Side-chain edits in a nanobody designed against a bacterial toxin

The target is a toxin from the bacterial phylum Pseudomonadota, or possibly one domain of it. The site considered here is mostly helical, with a short stretch of strand, and mixes charged, aliphatic and aromatic side chains.

Target sequence: MTRNFKLTPVAKEDLRSIWIYSFQNWGEAQADKYVTEIYNRFEWLADNPQIGKQRDDVEQGYFCFMQGSHLIFYICEGADIHIIGVLHKSMDVLNYFDS

Starting nanobody: EVQLVESGGGLVQAGDSLRLSCTASGRIEGSYLRAWFRQAPGKEREFVSVISTLRGRTDYADSVRGRFSISADSAKNTVYLQMNSLKPEDTAVYYCAVLDMDIDPDTGGITVEFHWGQGTQVTVSS

Here is the predicted structure of the unmutated complex.
């Protein structure tokens, strides 16, 4: 079974911000590598959505998985997943989603 | 096509302040990151500051943190760079940019394009 994922506009901006931060600290090659690893994790989570930790304390149906220094938040939509945020682990999760 | 116009550069003395502006026109669909870079003579273009116009989050290069402040006015499609406590080392052409990132859905490959303005000169004399 082939499973897919989608990114919200907010999640796409999160990846751009992560790339910029990584670029300024470690250069282009490392920024590309780090963001690519996060992207590959999205594919893996789409195939294995049950592996994430359920985060109904944030909102009903939210799941979370730690990749490197970031938390990947997603929801399940039928056979697919929807990536709804990629937060640095030091961020206030409730404040991030309180928009 | 996106077009970026910087303004506000000039000649100032060390310790002075300047405020740069960057107004965008044309298509910037899905591109919410606006950045400032600078290039001193004989050096590579370097990152200065970035703002998300979607979420308002900001970041700065260590060399300018605490002295420079980036902000946005969404109604005017304009970002600003407030530069305080200027030093001769801040002398450079300042460029604003829009970052356009695309990720190949089949390979995960990343393409990053910067759309640059023409630049505005900032000169800080001692």

Residues are numbered sequentially along each chain, and CDR1 to CDR3 are the nanobody's binding loops. All structures and binding effects described here are computed; none has been measured. Each candidate is made from, and compared with, the best design so far, called the incumbent. The first incumbent is the starting nanobody, for which no reliable binding pose is predicted.

(1) Changing arginine 57 to threonine in CDR2 leaves predicted affinity about the same. The edit replaces a long cation with a short, neutral side chain, but neither design settles convincingly on the target, so no contacts can be compared. The incumbent stays.

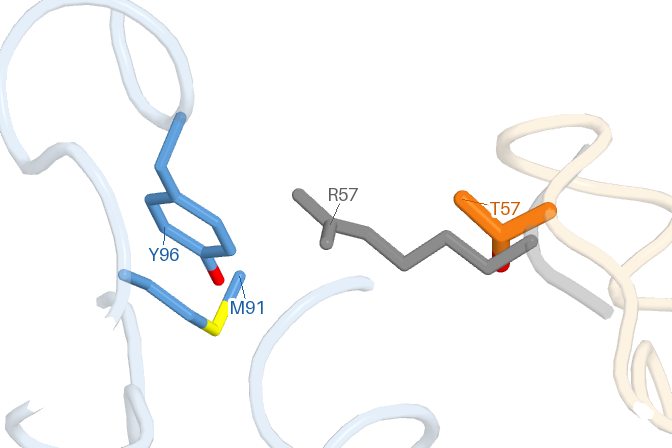
Arginine 57 to threonine with target Met91 and Tyr96; in the close-ups, the old side chain is gray, the new one orange and target residues blue. In every panel, a dashed line is a polar contact in that particular model; the discussion ignores those that don't recur across predictions.

(2) With leucine 33 to isoleucine in CDR1 and leucine 54 to phenylalanine in CDR2, the candidate comes out behind in the prediction. Both positions remain hydrophobic, one branching nearer the backbone and the other gaining a ring. The pose is still uncertain and offers no explanation, and the pair is dropped.

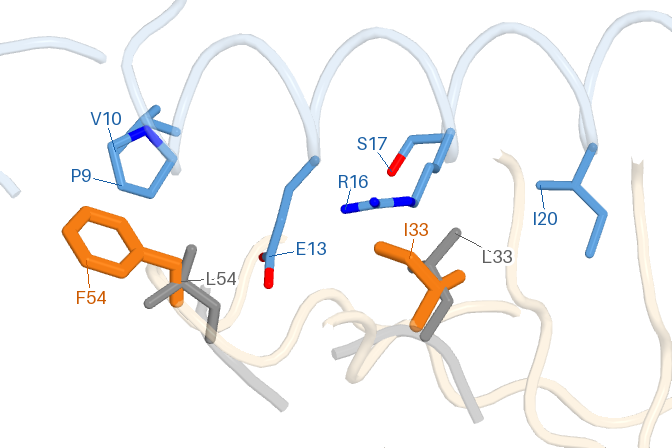
Leucine 33 to isoleucine and leucine 54 to phenylalanine, with target Pro9, Glu13, Arg16 and Ile20.

(3) Editing methionine 101 to valine in CDR3 lowers predicted affinity. Valine has less reach and flexibility than methionine, though without a dependable pose the loss cannot be traced to any contact. Methionine is retained.

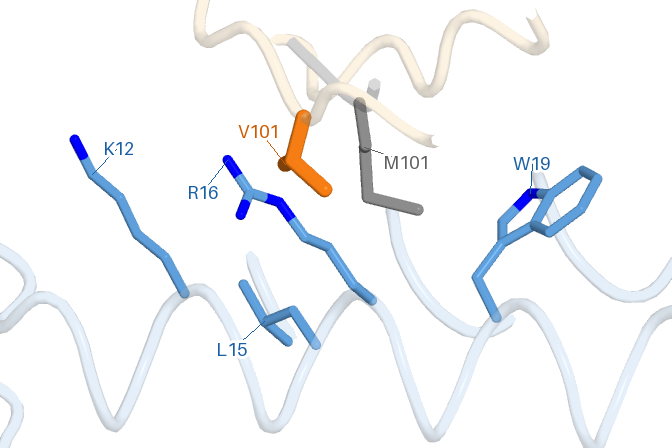
Methionine 101 to valine, with target Leu15, Arg16 and Trp19.

(4) For isoleucine 110 to valine in CDR3, predicted affinity is higher. A credible pose now emerges, with Val110 resting against the target's Asp32, Val35 and Thr36. Valine is one carbon smaller, which may let the loop sit closer to this helical surface. The candidate becomes the incumbent.

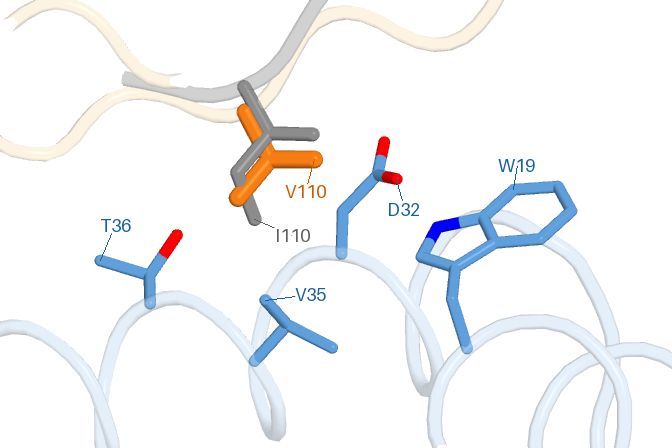
Isoleucine 110 to valine, with target Asp32, Val35 and Thr36.

(5) Two CDR3 edits, isoleucine 103 to tyrosine and phenylalanine 114 to tyrosine, put the candidate behind in the prediction. In the incumbent, Ile103 lies against the target's Tyr39 and Phe114 against its Trp19; after the edits, the pose is again unreliable. Added bulk or a poorly accommodated hydroxyl could disturb these hydrophobic contacts, but the two edits cannot be separated. Neither is kept.

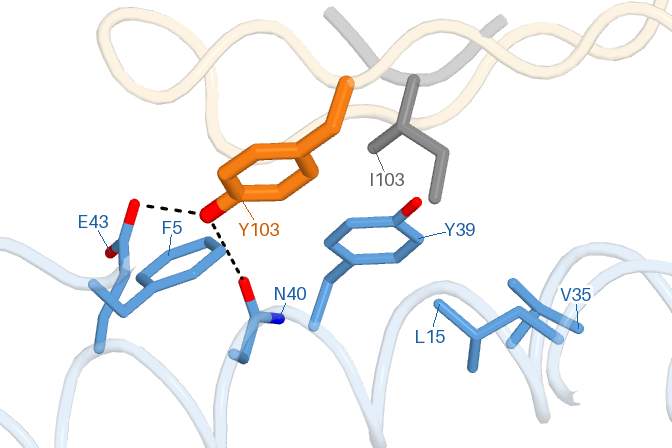
Isoleucine 103 to tyrosine, with target Val35, Tyr39 and Glu43.

(6) Glutamate 29 to aspartate in CDR1, together with serine 52 to alanine in CDR2, gives a much higher predicted affinity. Position 29 has no lasting target contact in either form. Ser52 hydrogen-bonds to the target's Glu13, whereas Ala52 simply packs against it and neighbouring Thr53 gains a backbone hydrogen bond to that glutamate. The binder's Ser31 and Tyr32 also come to rest on target Pro9 and Arg16, respectively. Meanwhile, Arg55 loses a hydrogen bond to the target's Tyr96 backbone, and Arg57 its salt bridge to target Asp14. Better seating of both loops may outweigh those losses, although neither edit can take sole credit. Both are carried forward.

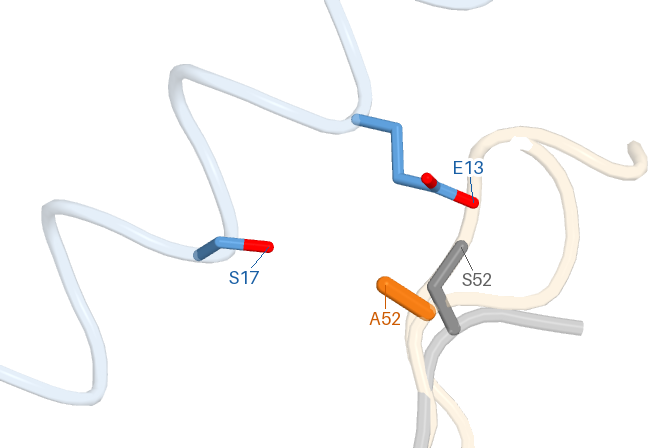
Serine 52 to alanine, with target Glu13 and Ser17.

(7) This candidate combines arginine 57 to threonine with three CDR3 edits, leucine 99 to phenylalanine, isoleucine 103 to valine and valine 112 to threonine, and comes out ahead in the prediction. Position 57 gives up its contact with target Met91. The others keep their target partners: Arg16, Trp19 and Ile20 for Phe99, Tyr39 for Val103, and Trp19 for Thr112. The binder's Asp100 gains a salt bridge to Arg16 and its Phe114 moves from Trp19 to Ile20, while Phe47 leaves target Ile20 and Val110 leaves target Val35. The broader ring at 99 and the new charge pair are plausible contributors, though no edit is isolated. All four enter the incumbent.

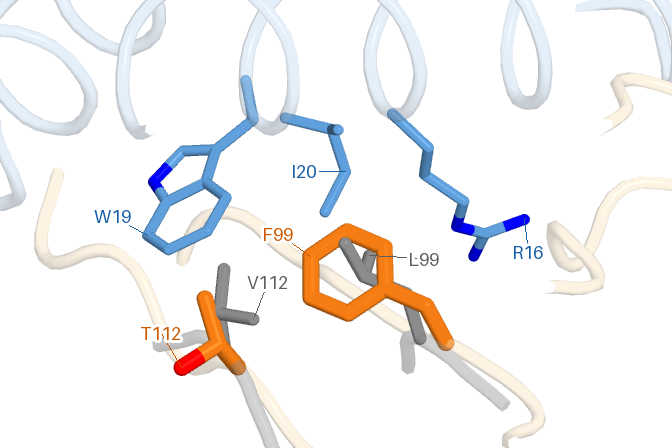
Leucine 99 to phenylalanine and valine 112 to threonine, with target Arg16, Trp19 and Ile20.

(8) Serine 31 to alanine in CDR1 and glycine 108 to lysine in CDR3 leave predicted affinity essentially unchanged. Ala31 preserves the packing on target Pro9 and Glu13 and the backbone hydrogen bond to Arg16, but lacks serine's additional bond to that arginine. Lys108 keeps a backbone hydrogen bond to target Thr36, adding contact with Tyr39 and a salt bridge to Glu43. The changes might cancel, or both might be minor. The incumbent stands.

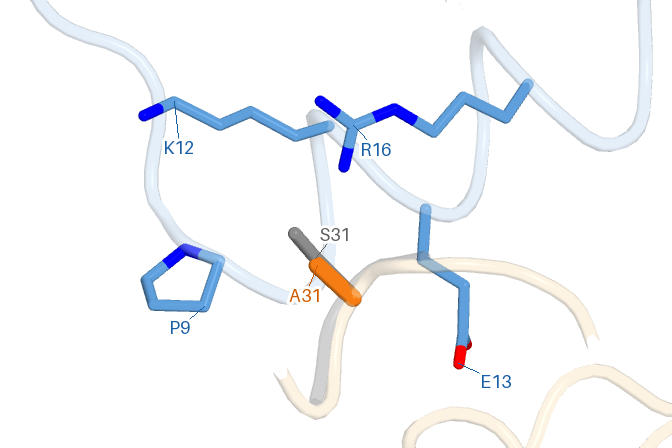
Serine 31 to alanine, with target Pro9, Glu13 and Arg16.

(9) Predicted affinity is lower after tyrosine 32 to glutamate, phenylalanine 99 to leucine, aspartate 102 to histidine and glycine 108 to arginine. Glu32 only grazes the target's Arg16, where tyrosine lay against it, and His102 forfeits aspartate's salt bridge to the same residue. The binder's Met101 also loses its backbone hydrogen bond there. Leu99 keeps its partners, and Arg108 trades the bond to target Thr36 for a salt bridge with Glu43. A loosened hold on Arg16 seems a likely cause, despite some new packing elsewhere. The edits are discarded.

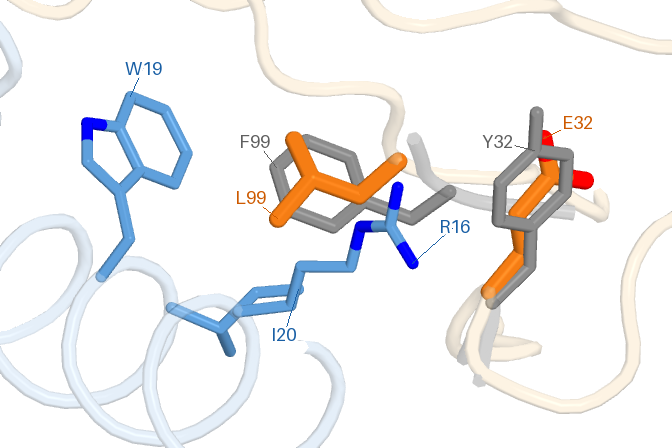
Phenylalanine 99 to leucine and tyrosine 32 to glutamate, with target Arg16, Trp19 and Ile20.

(10) Alanine 52 to serine, phenylalanine 99 to leucine, valine 103 to isoleucine and threonine 112 to valine leave the candidate far behind in the prediction. These starting residues replace ones that touch the target from Glu13 across to Tyr39, and no trustworthy pose survives. Since the candidate still carries Asp29 and Thr57, the four replaced residues appear to matter as a group, in unknown shares. The incumbent keeps them.

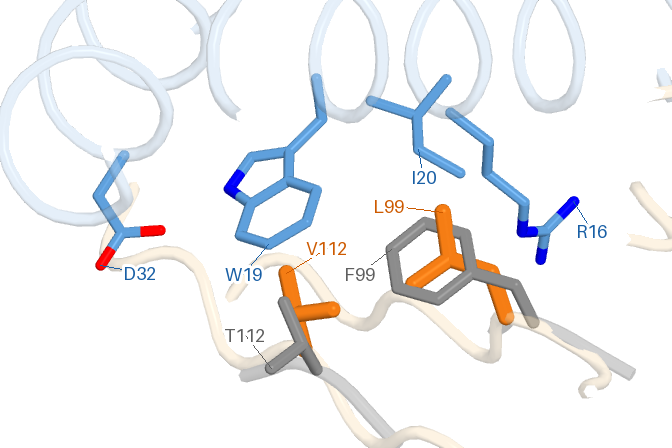
Phenylalanine 99 to leucine and threonine 112 to valine, with target Arg16, Trp19, Ile20 and Asp32.

(11) With tyrosine 32 to leucine, threonine 53 to isoleucine, arginine 55 to tyrosine and threonine 112 to lysine, the prediction is about level. Leu32 still meets target Arg16, and positions 53 and 55 retain their backbone hydrogen bonds to target Glu13. Tyr55 stays on the target's Tyr96 and reaches Met91, but loses Val10 and the salt bridge with Asp14. Lys112 remains on target Trp19 and adds salt bridges to Glu28 and Asp32. Gains may offset losses here, and the incumbent is unchanged.

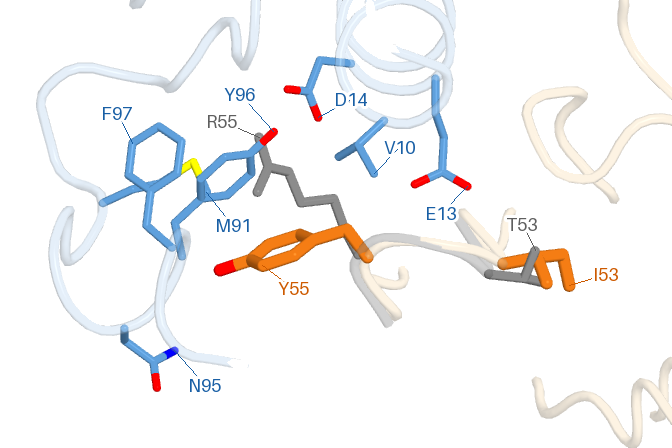
Arginine 55 to tyrosine and threonine 53 to isoleucine, with target Glu13, Asp14, Met91 and Tyr96.

(12) Glycine 108 to lysine, made alone, has no appreciable effect on predicted affinity. Lysine again keeps the backbone bond to target Thr36 while reaching Tyr39 and pairing with Glu43. Such a salt bridge may only just repay the cost of shedding water and restraining a flexible side chain. Glycine stays, and the result suggests that serine 31 to alanine costs little in candidate 8.

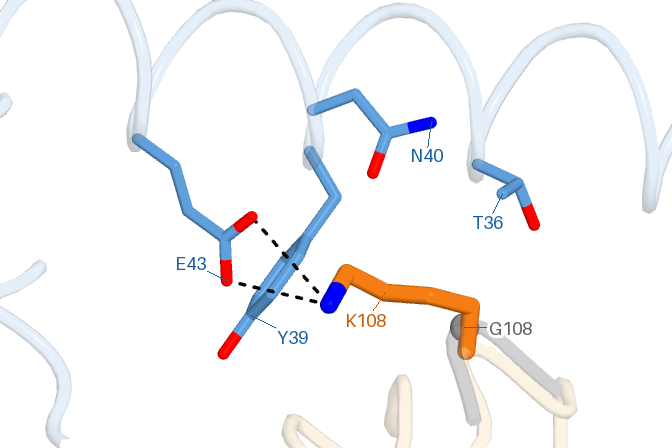
Glycine 108 to lysine, with target Thr36, Tyr39 and Glu43.

(13) Pairing serine 31 to alanine with threonine 53 to leucine lowers predicted affinity. Leu53 maintains the backbone bond to target Glu13, but Ala31 now loses steady contact with the target. The binder's Gly30 takes up a backbone bond to Arg16, its Tyr32 moves from Arg16 to Glu13, and its Leu33 leaves target Ile20. This rearrangement of CDR1, unreported with the same alanine in candidate 8, may explain the decline. The pair is set aside.

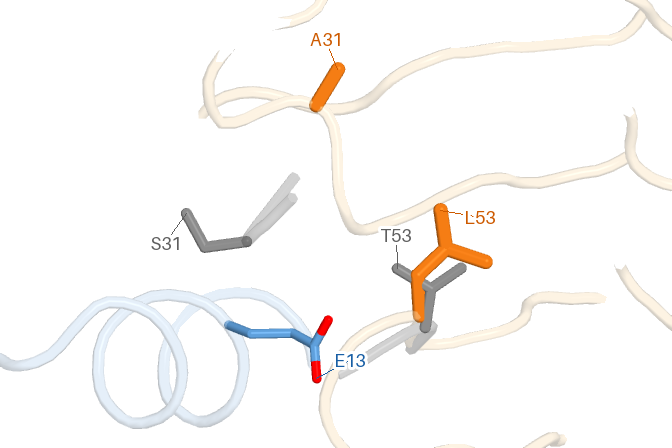
Serine 31 to alanine and threonine 53 to leucine, with target Glu13 and the old binder laid onto the new pose.

(14) Four CDR3 edits, phenylalanine 99 to methionine, methionine 101 to tyrosine, proline 105 to leucine and valine 110 to asparagine, come out behind in the prediction. Met99 keeps the same partners. Tyr101 retains its backbone bond but no longer packs on target Leu15 or Arg16, and polar Asn110 leaves target Asp32. The binder's Gly108 also loses its bond to Thr36. Leu105 packs on target Phe5 and Tyr39, where proline made only glancing contact with Tyr39 and Glu43, but this apparently cannot compensate for a poorer fit along the loop. None is adopted.

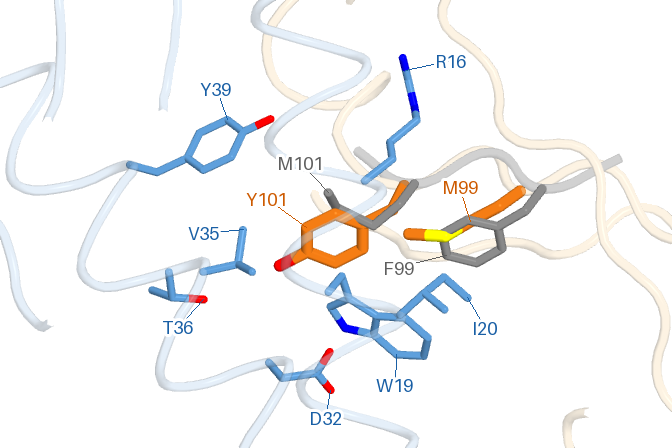
Methionine 101 to tyrosine and phenylalanine 99 to methionine, with target Arg16, Trp19, Ile20 and Val35.

(15) For serine 31 to alanine with phenylalanine 114 to tryptophan, predicted affinity is lower. Ala31 loses only the side-chain hydrogen bond to target Arg16, Trp114 rests on target Ile20 as phenylalanine does, and the binder's Leu33 gains contact with Glu13. These small differences do not clearly explain the outcome. Candidate 8 tolerates the alanine, which casts some suspicion on the larger ring. The incumbent remains.

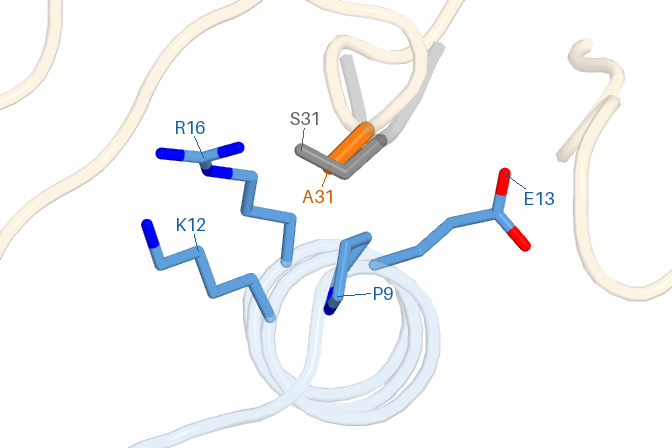
Serine 31 to alanine, with target Pro9, Lys12, Glu13 and Arg16.

(16) A candidate carrying leucine 33 to isoleucine, alanine 52 to leucine, aspartate 100 to asparagine and phenylalanine 114 to tyrosine falls behind in the prediction. Neutral Asn100 loses the salt bridge to target Arg16, and the pose shifts. Leu52 extends from target Glu13 to Arg16 and Ser17, Ile33 exchanges Ser17 for Trp19, and Tyr114 leaves Ile20 for Trp19, Phe23 and a hydrogen bond with Glu28. The binder's Ser31 loses its packing on Pro9 and Glu13 and a hydrogen bond to Arg16. The lost charge and the bulk at 52 could both contribute, and the set is rejected.

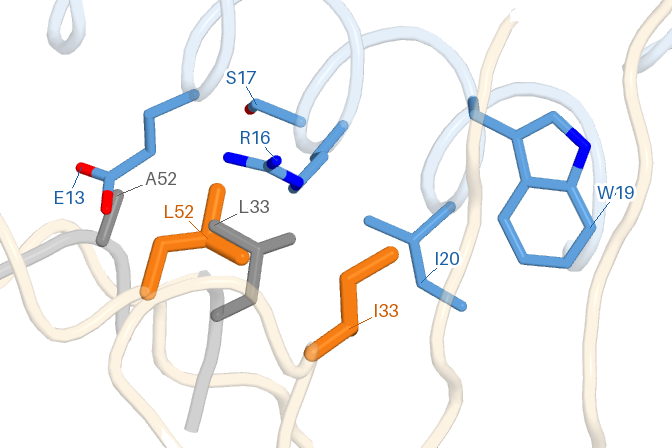
Leucine 33 to isoleucine and alanine 52 to leucine, with target Glu13, Arg16, Ser17, Trp19 and Ile20.

(17) On its own, threonine 53 to leucine leaves predicted affinity much as it is. The bond to target Glu13 uses the binder's backbone, which probably explains why it persists with threonine, isoleucine or leucine. The decline in candidate 13 therefore seems to require the accompanying edit at 31. The incumbent is retained.

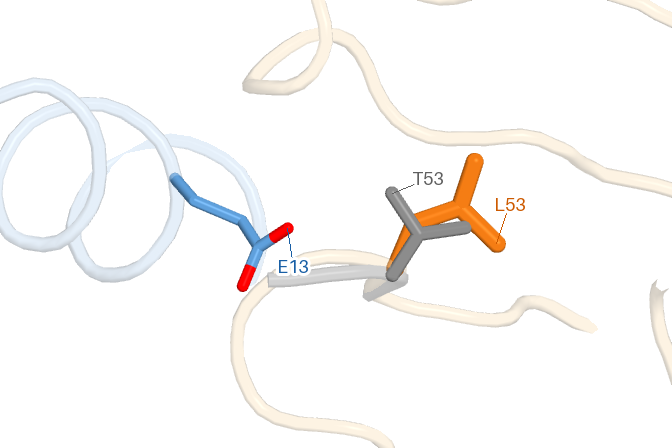
Threonine 53 to leucine, with target Glu13.

The best design overall is candidate 7, which comes out far ahead of the start in the prediction and has a confidently modelled interface. It carries Asp29, Ala52, Thr57, Phe99, Val103, Val110 and Thr112.

Final nanobody: EVQLVESGGGLVQAGDSLRLSCTASGRIDGSYLRAWFRQAPGKEREFVSVIATLRGTTDYADSVRGRFSISADSAKNTVYLQMNSLKPEDTAVYYCAVFDMDVDPDTGGVTTEFHWGQGTQVTVSS

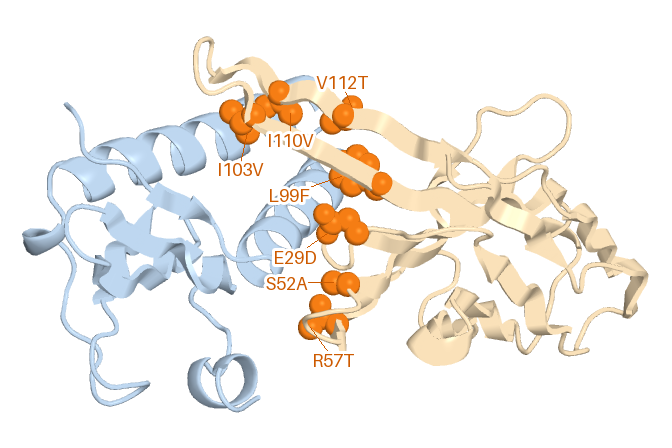
The whole final complex, with the target pale blue, the binder pale orange and side chains that differ from the start as orange spheres.

The predictions favor a binder that surrounds the target's Arg16, with acidic side chains at 100 and 102, a hydrogen bond from Ser31, and packing from Tyr32 and Leu33. The adjoining hydrophobic surface of target Leu15, Trp19, Ile20 and Val35 suits the binder's Phe99, flexible Met101 and Phe114. Compact side chains complete the CDR3 contact: Val103 on target Tyr39, Val110 on Asp32 and Thr112 on Trp19. At target Glu13, the favored arrangement is a small residue at 52 followed by backbone hydrogen bonds from 53 to 55, with Leu54 covering target Pro9 and Val10.

The predictions argue against neutralizing either aspartate, enlarging 52 or 114, or placing tyrosine at 103 or asparagine at 110, although all of this evidence comes from combined edits. They also disfavor valine at 101, tested alone but without a reliable pose. Position 53 tolerates larger aliphatic side chains when Ser31 is kept, and an added salt bridge from 108 to target Glu43 brings no predicted gain. Close fit around Glu13, Arg16 and Trp19 appears to matter more than extra contacts at the margins.